# Reading a nanobody interface with a HigA antidote protein

The starting design is a 117-residue nanobody, modelled against the HigA-family addiction module antidote protein of Acetobacter orientalis, or possibly one domain of it.

Target sequence: MLSNPRPTSTLTRHHHNPTHPGTLLREDVLPAYGATEANVAAQLGIKAQTLAGILAARQPVTPAIAARLGILFGNGPALWLGLQAQYDRVQYTQATD

Starting nanobody: DVQLVESGGGVVQPGGSLRLSCVASGYTDSILVMGWYRQAPGKEREKVAHIFLGGNTNYADSAKGRFTISRDESKNTVYLQMNSLRPEDTAAYYCRALDLGRQPRYWGQGTLVTVSS

Predicted complex (target, then binder):
Amino acid sequence: MLSNPRPTSTLTRHHHNPTHPGTLLREDVLPAYGATEANVAAQLGIKAQTLAGILAARQPVTPAIAARLGILFGNGPALWLGLQAQYDRVQYTQATD
Amino acid sequence: DVQLVESGGGVVQPGGSLRLSCVASGYTDSILVMGWYRQAPGKEREKVAHIFLGGNTNYADSAKGRFTISRDESKNTVYLQMNSLRPEDTAAYYCRALDLGRQPRYWGQGTLVTVSS
């Protein structure tokens, strides 16, 4: 018997495991955008190695990179900065344990 | 949560045209990109076209020159204008939205497009 729980009705508004903005870029945004990683790095004005580090969640989205992402995709920098800040807050808490 | 409702599918002869619509409802202020995927019988789901909030578009090679994606002024409805349709375009067409605020992926239920003589 297939079970289909009602996840949206049982979830709080709070996200327990914030996602690094690079993970969202790698898994969702860039596949929709359709350009190569090298092309995207060029459009962002960053080195390919820097973009690769961001996509692997090893390097942060800095304010300068957030501004360029906001221009490239049209949503402005605030969402990218917010995602990074939320990720950093959880990582800081875990590191101080 | 975002809900997506597709419409506009149907049966059309080769060379014909169809216009698909997808209306997003629920929380739409942060939908970064909307787009279309399709799945033909016995095949994997494949990308067709995407449109970003800023207006940038991307098309699969199979769609370039024949299909046009657009977004209305409210930014919660997208269209796929399909021209010069071919039998290999026969598929279920699915709307997708990426909302980076809460959950990144939303899918519609699909609309069937059949191109046959």
């Amino acid at each position: 018997m297939l079970s289909n729980p009602r996840p949206t009705s049982t979830l709080t508004r709070h996200h327990h495991n914030p996602t690094h903005p690079g993970t969202l870029l790698r898994e969702d945004v860039l596949p929709a955008y359709g350009a190569t990683e090298a092309n995207v790095a060029a459009q962002l004005g960053i080195k390919a190695q820097t973009l690769a580090g961001i996509l692997a969640a090893r390097q942060p989205v800095t304010p300068a990179i957030a501004a360029r992402l906001g221009i490239l995709f049209g949503n402005g920098p605030a969402l990218w900065l917010g995602l990074q800040a939320q990720y950093d807050r959880v990582q800081y808490t875990q590191a101080t344990d | 949560d975002v809900q997506l409702v597709e419409s506009g599918g149907g049966v059309v002869q080769p060379g014909g045209s169809l216009r698909l619509s997808c209306v997003a409802s629920g929380y739409t202020d942060s939908i970064l990109v909307m787009g279309w995927y399709r799945q033909a019988p016995g095949k994997e789901r494949e990308k067709v076209a995407h449109i970003f909030l800023g207006g940038n578009t991307n098309y699969a090679d199979s769609a370039k020159g024949r299909f046009t994606i657009s977004r209305d002024e409210s930014k919660n409805t997208v269209y796929l204008q399909m021209n010069s349709l071919r039998p290999e375009d026969t598929a279920a067409y699915y709307c997708r939205a990426l909302d980076l605020g809460r959950q990144p992926r939303y899918w519609g239920q699909g609309t069937l497009v059949t191109v046959s003589s």

Residues are numbered sequentially along each chain, without an antibody numbering scheme. Every structure and every effect on binding described here is predicted by computer, not measured.

The nanobody sits on a largely helical surface. From CDR1, Leu32 touches target Val29 and Asn75. From CDR2, Phe52 rests against target Val29, Ala32, Tyr33 and Phe73. From CDR3, Leu100 meets target Leu24, Leu79 and Trp80, while Arg96 and Arg105 form salt bridges with target Asp28.

Each variant applies one or more swaps to the template, meaning the best design so far, and is compared with it.

## 1. G54S

What happens when Gly54 in CDR2 acquires a small polar side chain? Computed binding goes up, and G54S enters the template. Serine keeps glycine's backbone hydrogen bond with target Phe73, while also leaning on that residue and bonding to the backbone of target Leu72. Its hydroxyl probably suits the exposed backbone here.

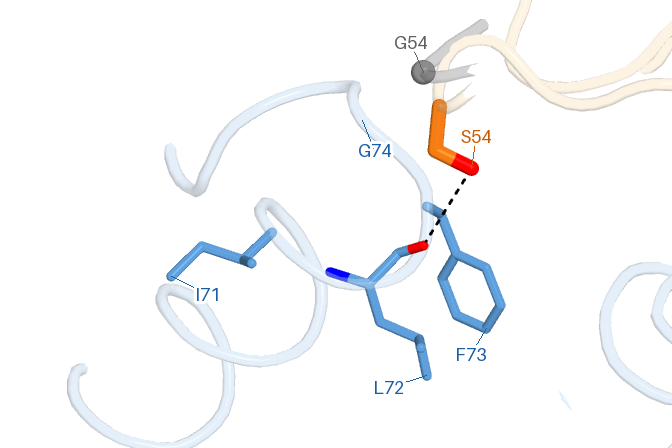
G54S beside target Leu72, Phe73 and Gly74, with the old side chain gray, the new one orange and target residues blue. These views use one predicted model apiece and draw its polar contacts as dashes; a bond that most other predictions lack is treated as absent in the text.

## 2. H50W and R105Y

How do aromatic swaps in CDR2 and CDR3 fare together? Predicted affinity falls sharply, and the template stands. His50 touches target Ala32 and Arg105 pairs with target Glu27 and Asp28, but the variant cannot be placed reliably. Added bulk or lost charge could be responsible.

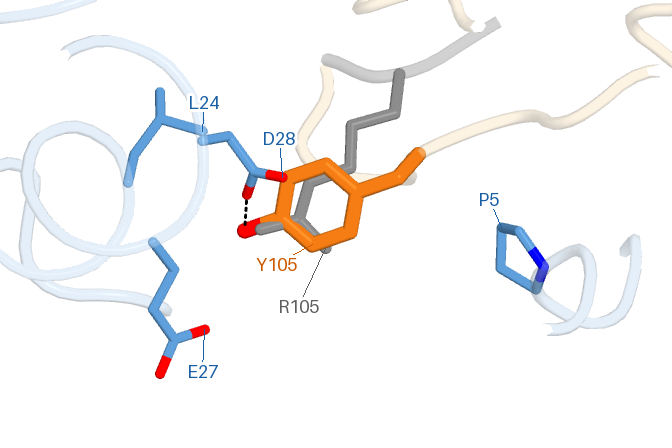
R105Y with target Leu24, Glu27 and Asp28.

## 3. S30V and L32H

What comes of putting valine and histidine into CDR1? The variant is a poorer predicted binder and is dropped. Neither residue at position 30 makes steady contact. Leu32 reaches target Val29, Phe73, Asn75 and Trp80, whereas histidine keeps only Asn75, and the pose shifts. A polar ring may fit this greasy patch badly, though the swaps are not separated.

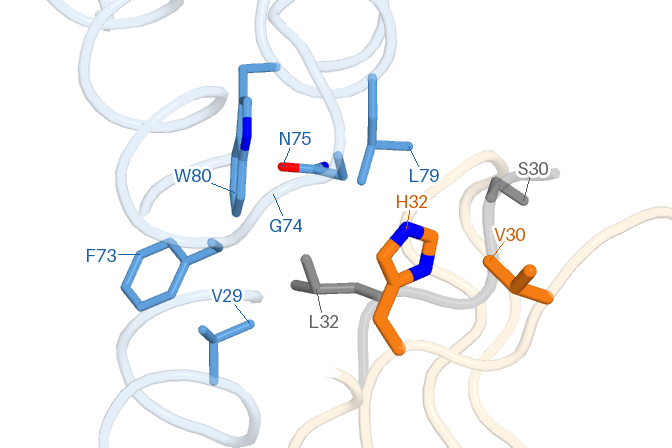
L32H and S30V near target Val29, Phe73, Asn75 and Trp80.

## 4. D29A and N56K

Suppose CDR1 loses an acid and CDR2 gains a base: what follows? This is a predicted gain, and both swaps join the template. Binder position 29 has no steady contact either way. Lys56, like the asparagine, lies against target Tyr33, now hydrogen bonding to its backbone, and binder Asn58 gains a bond to the backbone of target Ala32. Either swap could contribute.

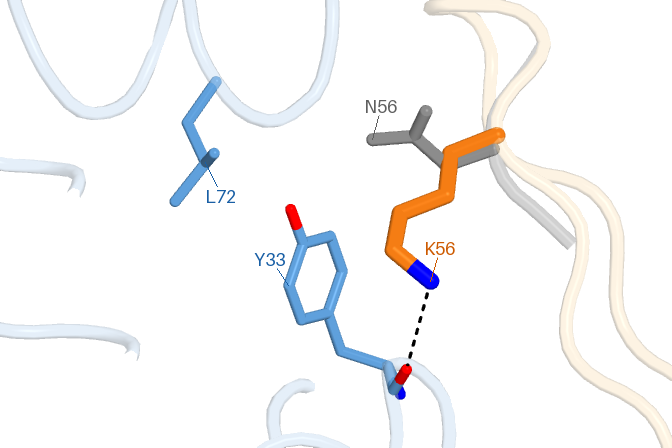
N56K with target Tyr33 and Leu72.

## 5. S30G and L53P

What if CDR1 takes a flexible glycine and CDR2 a rigid proline? The variant is predicted to bind more tightly and becomes the template. The pose shifts, Gly30 only grazes target Leu79 where serine rested on it, and Pro53 keeps target Gly74 but releases Asn75. These thinner contacts do not explain the gain; loop shape might.

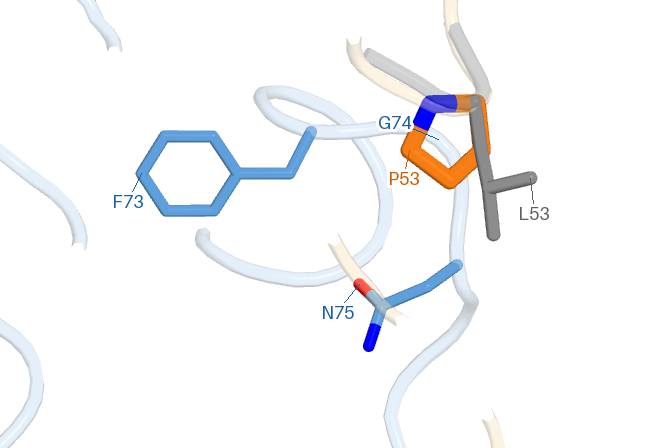
L53P beside target Phe73, Gly74 and Asn75.

## 6. L98F

How does phenylalanine compare with leucine at this CDR3 position? Computed binding goes down steeply, so Leu98 stays. Both side chains lie against target Asp28, but binder Pro104 now loses target Leu24. The larger ring may crowd the loop.

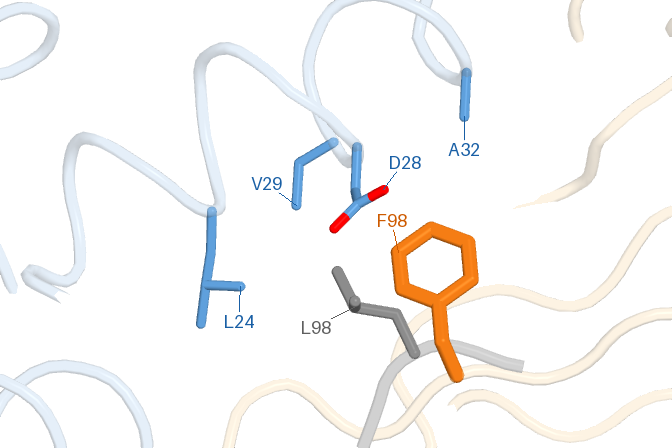
L98F among target Leu24, Asp28, Val29 and Ala32.

## 7. K56A and L98F

What does the same CDR3 swap do alongside a shorter side chain in CDR2? The result is a large predicted loss, and neither is kept. Ala56 still touches target Tyr33 but lacks lysine's hydrogen bond. Phe98 remains on target Asp28 as the pose shifts. Because L98F is costly alone, alanine's share is unclear.

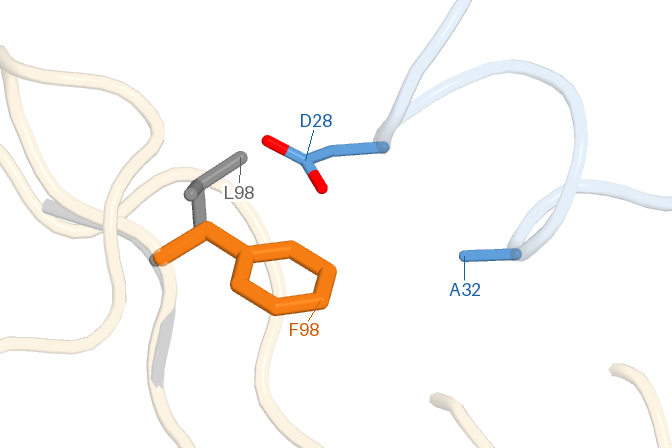
L98F near target Asp28 and Ala32, with the old binder overlaid on the new pose.

## 8. F52I and L100I

What does isoleucine do at these CDR2 and CDR3 positions? Predicted affinity falls a long way, leaving the template unchanged. Ile52 keeps target Tyr33 and Phe73 but loses Val29 and Ala32. Ile100 keeps target Leu79 but loses Trp80 and Leu83. Both swaps remain hydrophobic, suggesting that shape and reach matter as well.

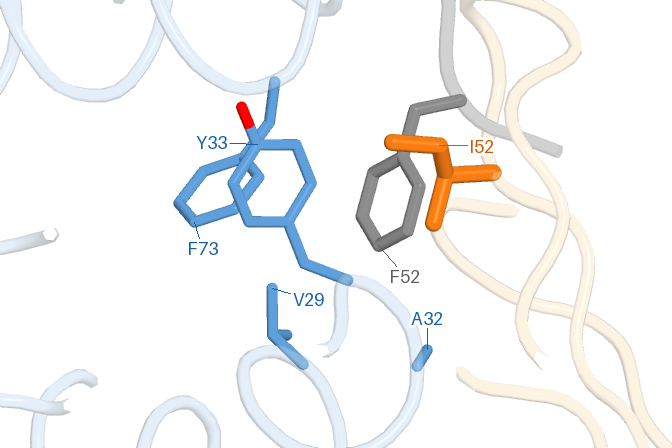
F52I with target Val29, Ala32, Tyr33 and Phe73.

## 9. S54Y and L98F

How does a tyrosine in CDR2 combine with phenylalanine in CDR3? The variant is a much poorer predicted binder and is set aside. In the template, Ser54 bonds to the backbone of target Phe73 and Leu98 touches target Asp28; the variant has no trustworthy pose. L98F could account for the loss, so tyrosine cannot be judged separately.

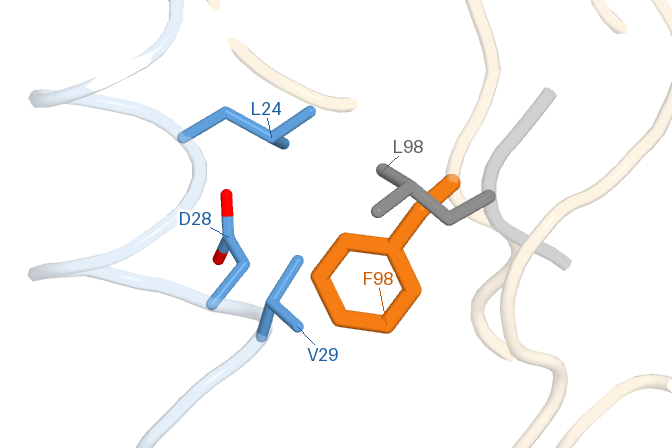
L98F with target Leu24, Asp28 and Val29.

## 10. H50Y and F52W

What happens when two CDR2 rings grow? Computed binding drops heavily, and the template holds. Tyr50 still meets target Ala32, and Trp52 touches the same target residues as phenylalanine, while binder Leu32 loses target Phe73. Such similar contacts explain little, although crowding is plausible.

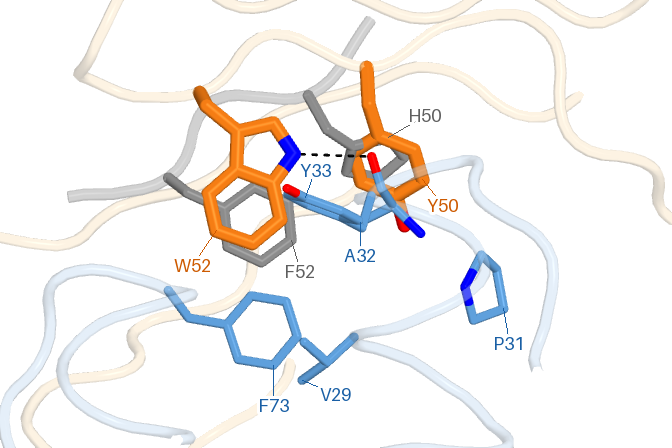
F52W and H50Y near target Val29, Ala32, Tyr33 and Phe73.

## 11. G30M and F52L

What do methionine in CDR1 and leucine in CDR2 bring? The variant is predicted to bind far more weakly and is not adopted. Met30 reaches target Asn75, where glycine brushed Leu79. Leu52 holds only target Tyr33, and binder Asn58 loses its bond to target Ala32. Leucine probably underfills the ring's site, though methionine may share the blame.

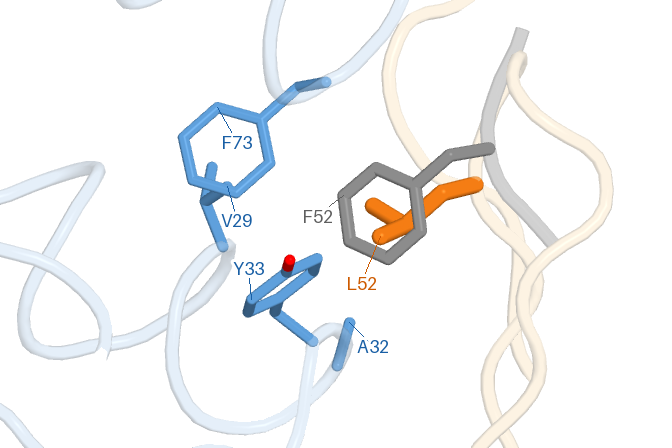
F52L with target Val29, Ala32, Tyr33 and Phe73.

## 12. L32P

How does proline serve in place of this CDR1 leucine? Predicted affinity falls, and Leu32 is retained. Proline keeps target Val29, Asn75 and Trp80 and trades Phe73 for Leu79. The pose shifts, and binder Arg105 loses its salt bridge to target Glu27. Leucine seems to seat the nanobody better than proline or histidine.

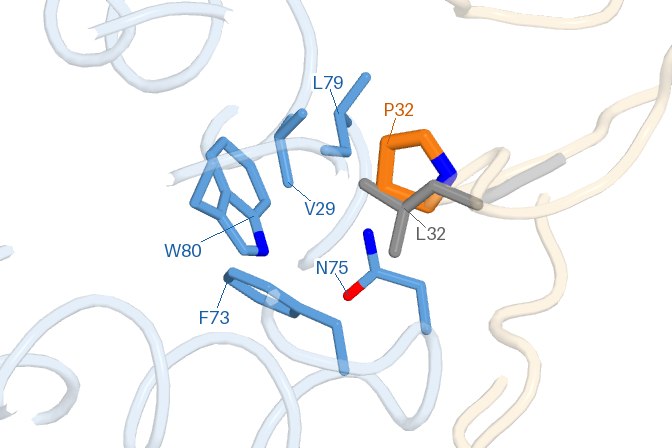
L32P among target Val29, Phe73, Asn75, Leu79 and Trp80.

## 13. R105T

What follows when this CDR3 arginine becomes threonine? The swap brings a large predicted loss and is discarded. Arginine forms salt bridges with target Glu27 and Asp28, while threonine scarcely reaches Asp28. With nothing else changed, this is good evidence that the acidic pair favors a long, positive side chain.

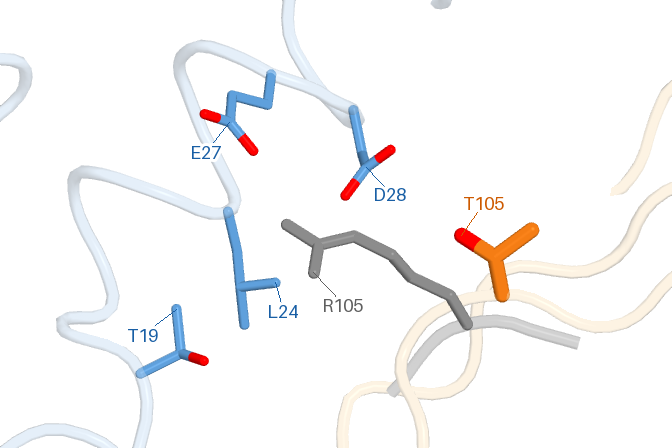
R105T with target Leu24, Glu27 and Asp28.

## 14. R96D and L98Q

How do an acid and an amide fare in CDR3? Computed binding goes far down, and the template stays. Asp96 loses arginine's salt bridge with target Asp28 and may be repelled by it. Gln98 still touches that residue, but the pose shifts and binder Leu100 loses target Leu83. The two effects cannot be separated.

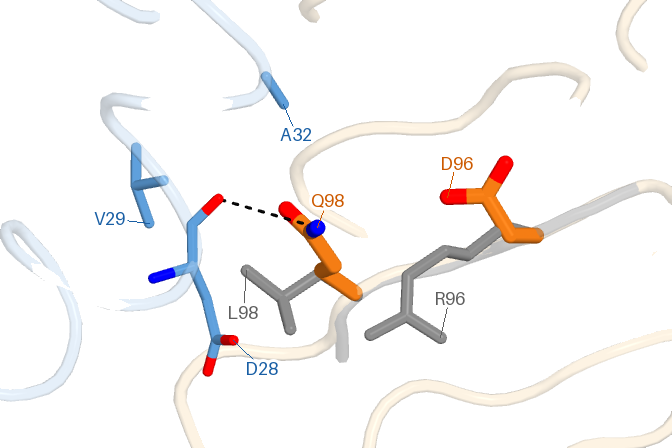
L98Q and R96D near target Asp28, Val29 and Ala32, with the old binder overlaid on the new pose.

## 15. A29G and L98F

What if a glycine in CDR1 accompanies the CDR3 phenylalanine? This is a far poorer predicted binder, so neither swap carries forward. Gly29 gives up alanine's faint contact with target Leu79. Phe98 stays on target Asp28, but binder Leu100 and Pro104 lose target Leu83 and Leu24, respectively, again consistent with a crowded loop.

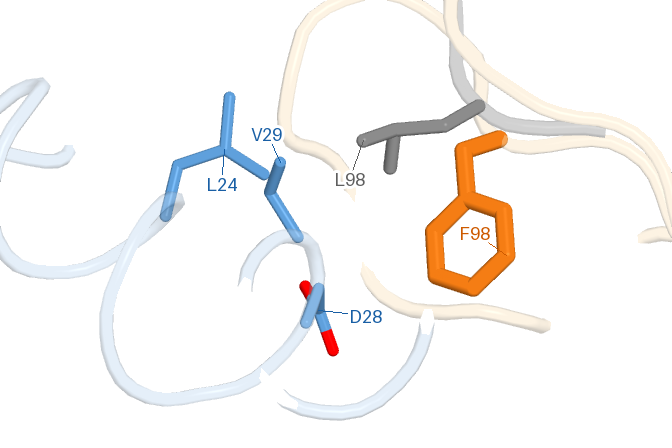
L98F beside target Leu24, Asp28 and Val29.

## 16. R96W, Q103S and P104R

What comes of changing three CDR3 residues at once? Predicted affinity rises, and all three enter the template. Trp96 gives up the salt bridge and only skims target Asp28 and Ala32. Arg104 lacks proline's contact with target Leu24, but Ser103 now touches that residue, as glutamine did not, and so does binder Leu100. Repacking around Leu24 may help, though no single swap can be credited.

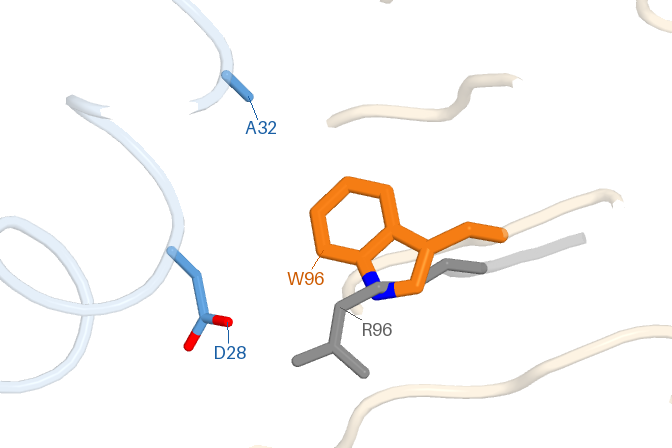
R96W with target Asp28 and Ala32.

## 17. P53A, G101N and S103D

How does alanine in CDR2 fare with two polar swaps in CDR3? Computed binding falls sharply, and the template is unchanged. Ala53 keeps target Gly74 and adds a backbone bond with Phe73. Asn101 brushes target Leu79, losing glycine's faint touch on Leu83. Asp103 and binder Leu100 both leave target Leu24, and Arg105 loses target Glu27. Negative charge near the target's acids is one possible cause.

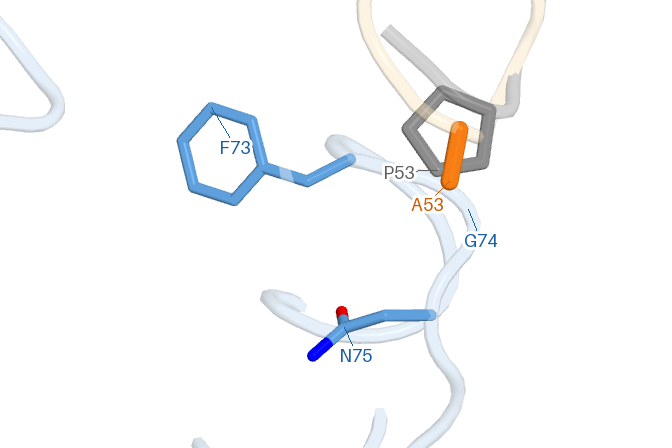
P53A near target Phe73, Gly74 and Asn75, with the old binder overlaid on the new pose.

## 18. F52V and R105K

What happens with valine in CDR2 and lysine in CDR3? The variant is predicted to bind much more weakly and is dropped. Val52 loses target Val29 and Ala32, and Lys105 bridges to target Asp28 but not Glu27. New hydrogen bonds from binder Ser54 and Lys56 apparently do not compensate. Both replacements cover less of the target, and either could matter.

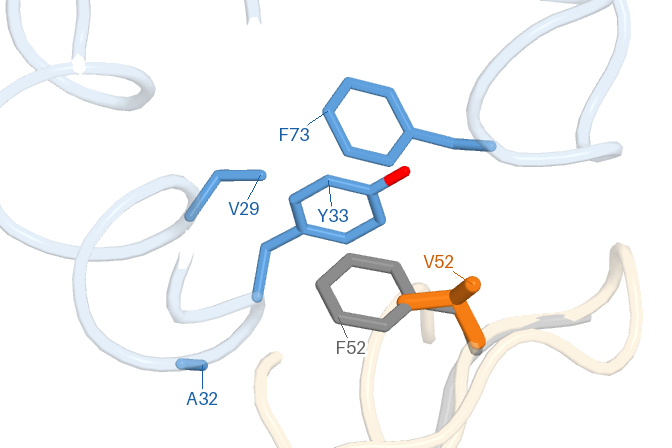
F52V with target Val29, Ala32, Tyr33 and Phe73.

## 19. A29S and G30S

What do two neighboring serines do in CDR1? Computed binding is essentially unchanged, so the template is kept. Ser29 loses alanine's slight touch on target Leu79, while Ser30 settles against that residue, which glycine only grazed. This edge of the interface seems to tolerate different small side chains.

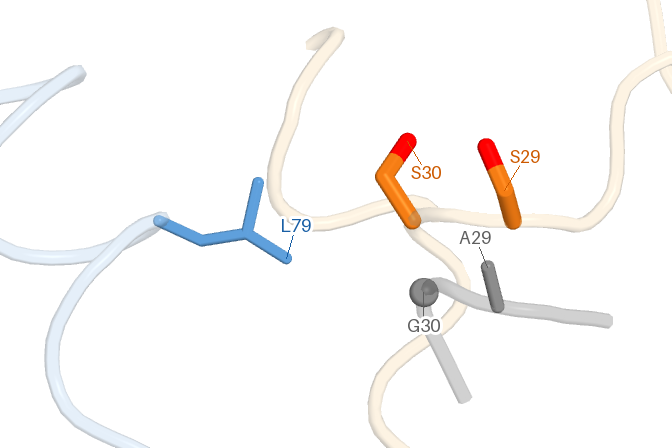
G30S and A29S beside target Leu79.

## The resulting design and what the target favors

The best design is variant 16, which carries D29A, S30G, L53P, G54S, N56K, R96W, Q103S and P104R. It is a far better predicted binder than the start, and its interface is modelled with confidence.

Final nanobody: DVQLVESGGGVVQPGGSLRLSCVASGYTAGILVMGWYRQAPGKEREKVAHIFPSGKTNYADSAKGRFTISRDESKNTVYLQMNSLRPEDTAAYYCWALDLGRSRRYWGQGTLVTVSS

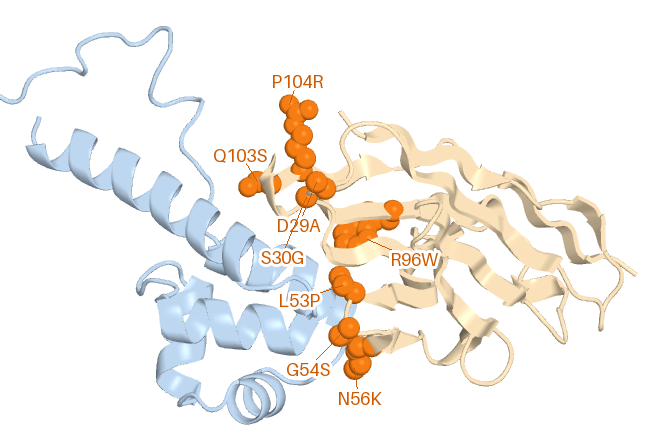
The final complex, with the target pale blue, the binder pale orange and side chains that differ from the start as orange spheres.

The predictions favor well-fitted hydrophobic residues at the core: binder Leu32 against target Val29 and Trp80, Phe52 across target Val29, Ala32, Tyr33 and Phe73, and Leu100 against target Leu24, Leu79, Trp80 and Leu83. Every variant replacing one of these loses computed binding, although only position 32 is changed alone.

At target Glu27 and Asp28, the predictions favor binder Arg105, with Leu98 alongside; the salt bridge from position 96 appears dispensable. In CDR2 they favor a small polar Ser54 beside target Phe73, with Lys56 and Asn58 bonding to the backbone of target Tyr33 and Ala32. Small residues suffice at binder positions 29 and 30.

The clearest swaps to avoid are phenylalanine at binder position 98, threonine at 105 and proline at 32. Larger rings at 50 and 52, aliphatic residues at 52, and acids at 96 or 103 also look unfavorable in the predictions, though that evidence comes only from combined swaps.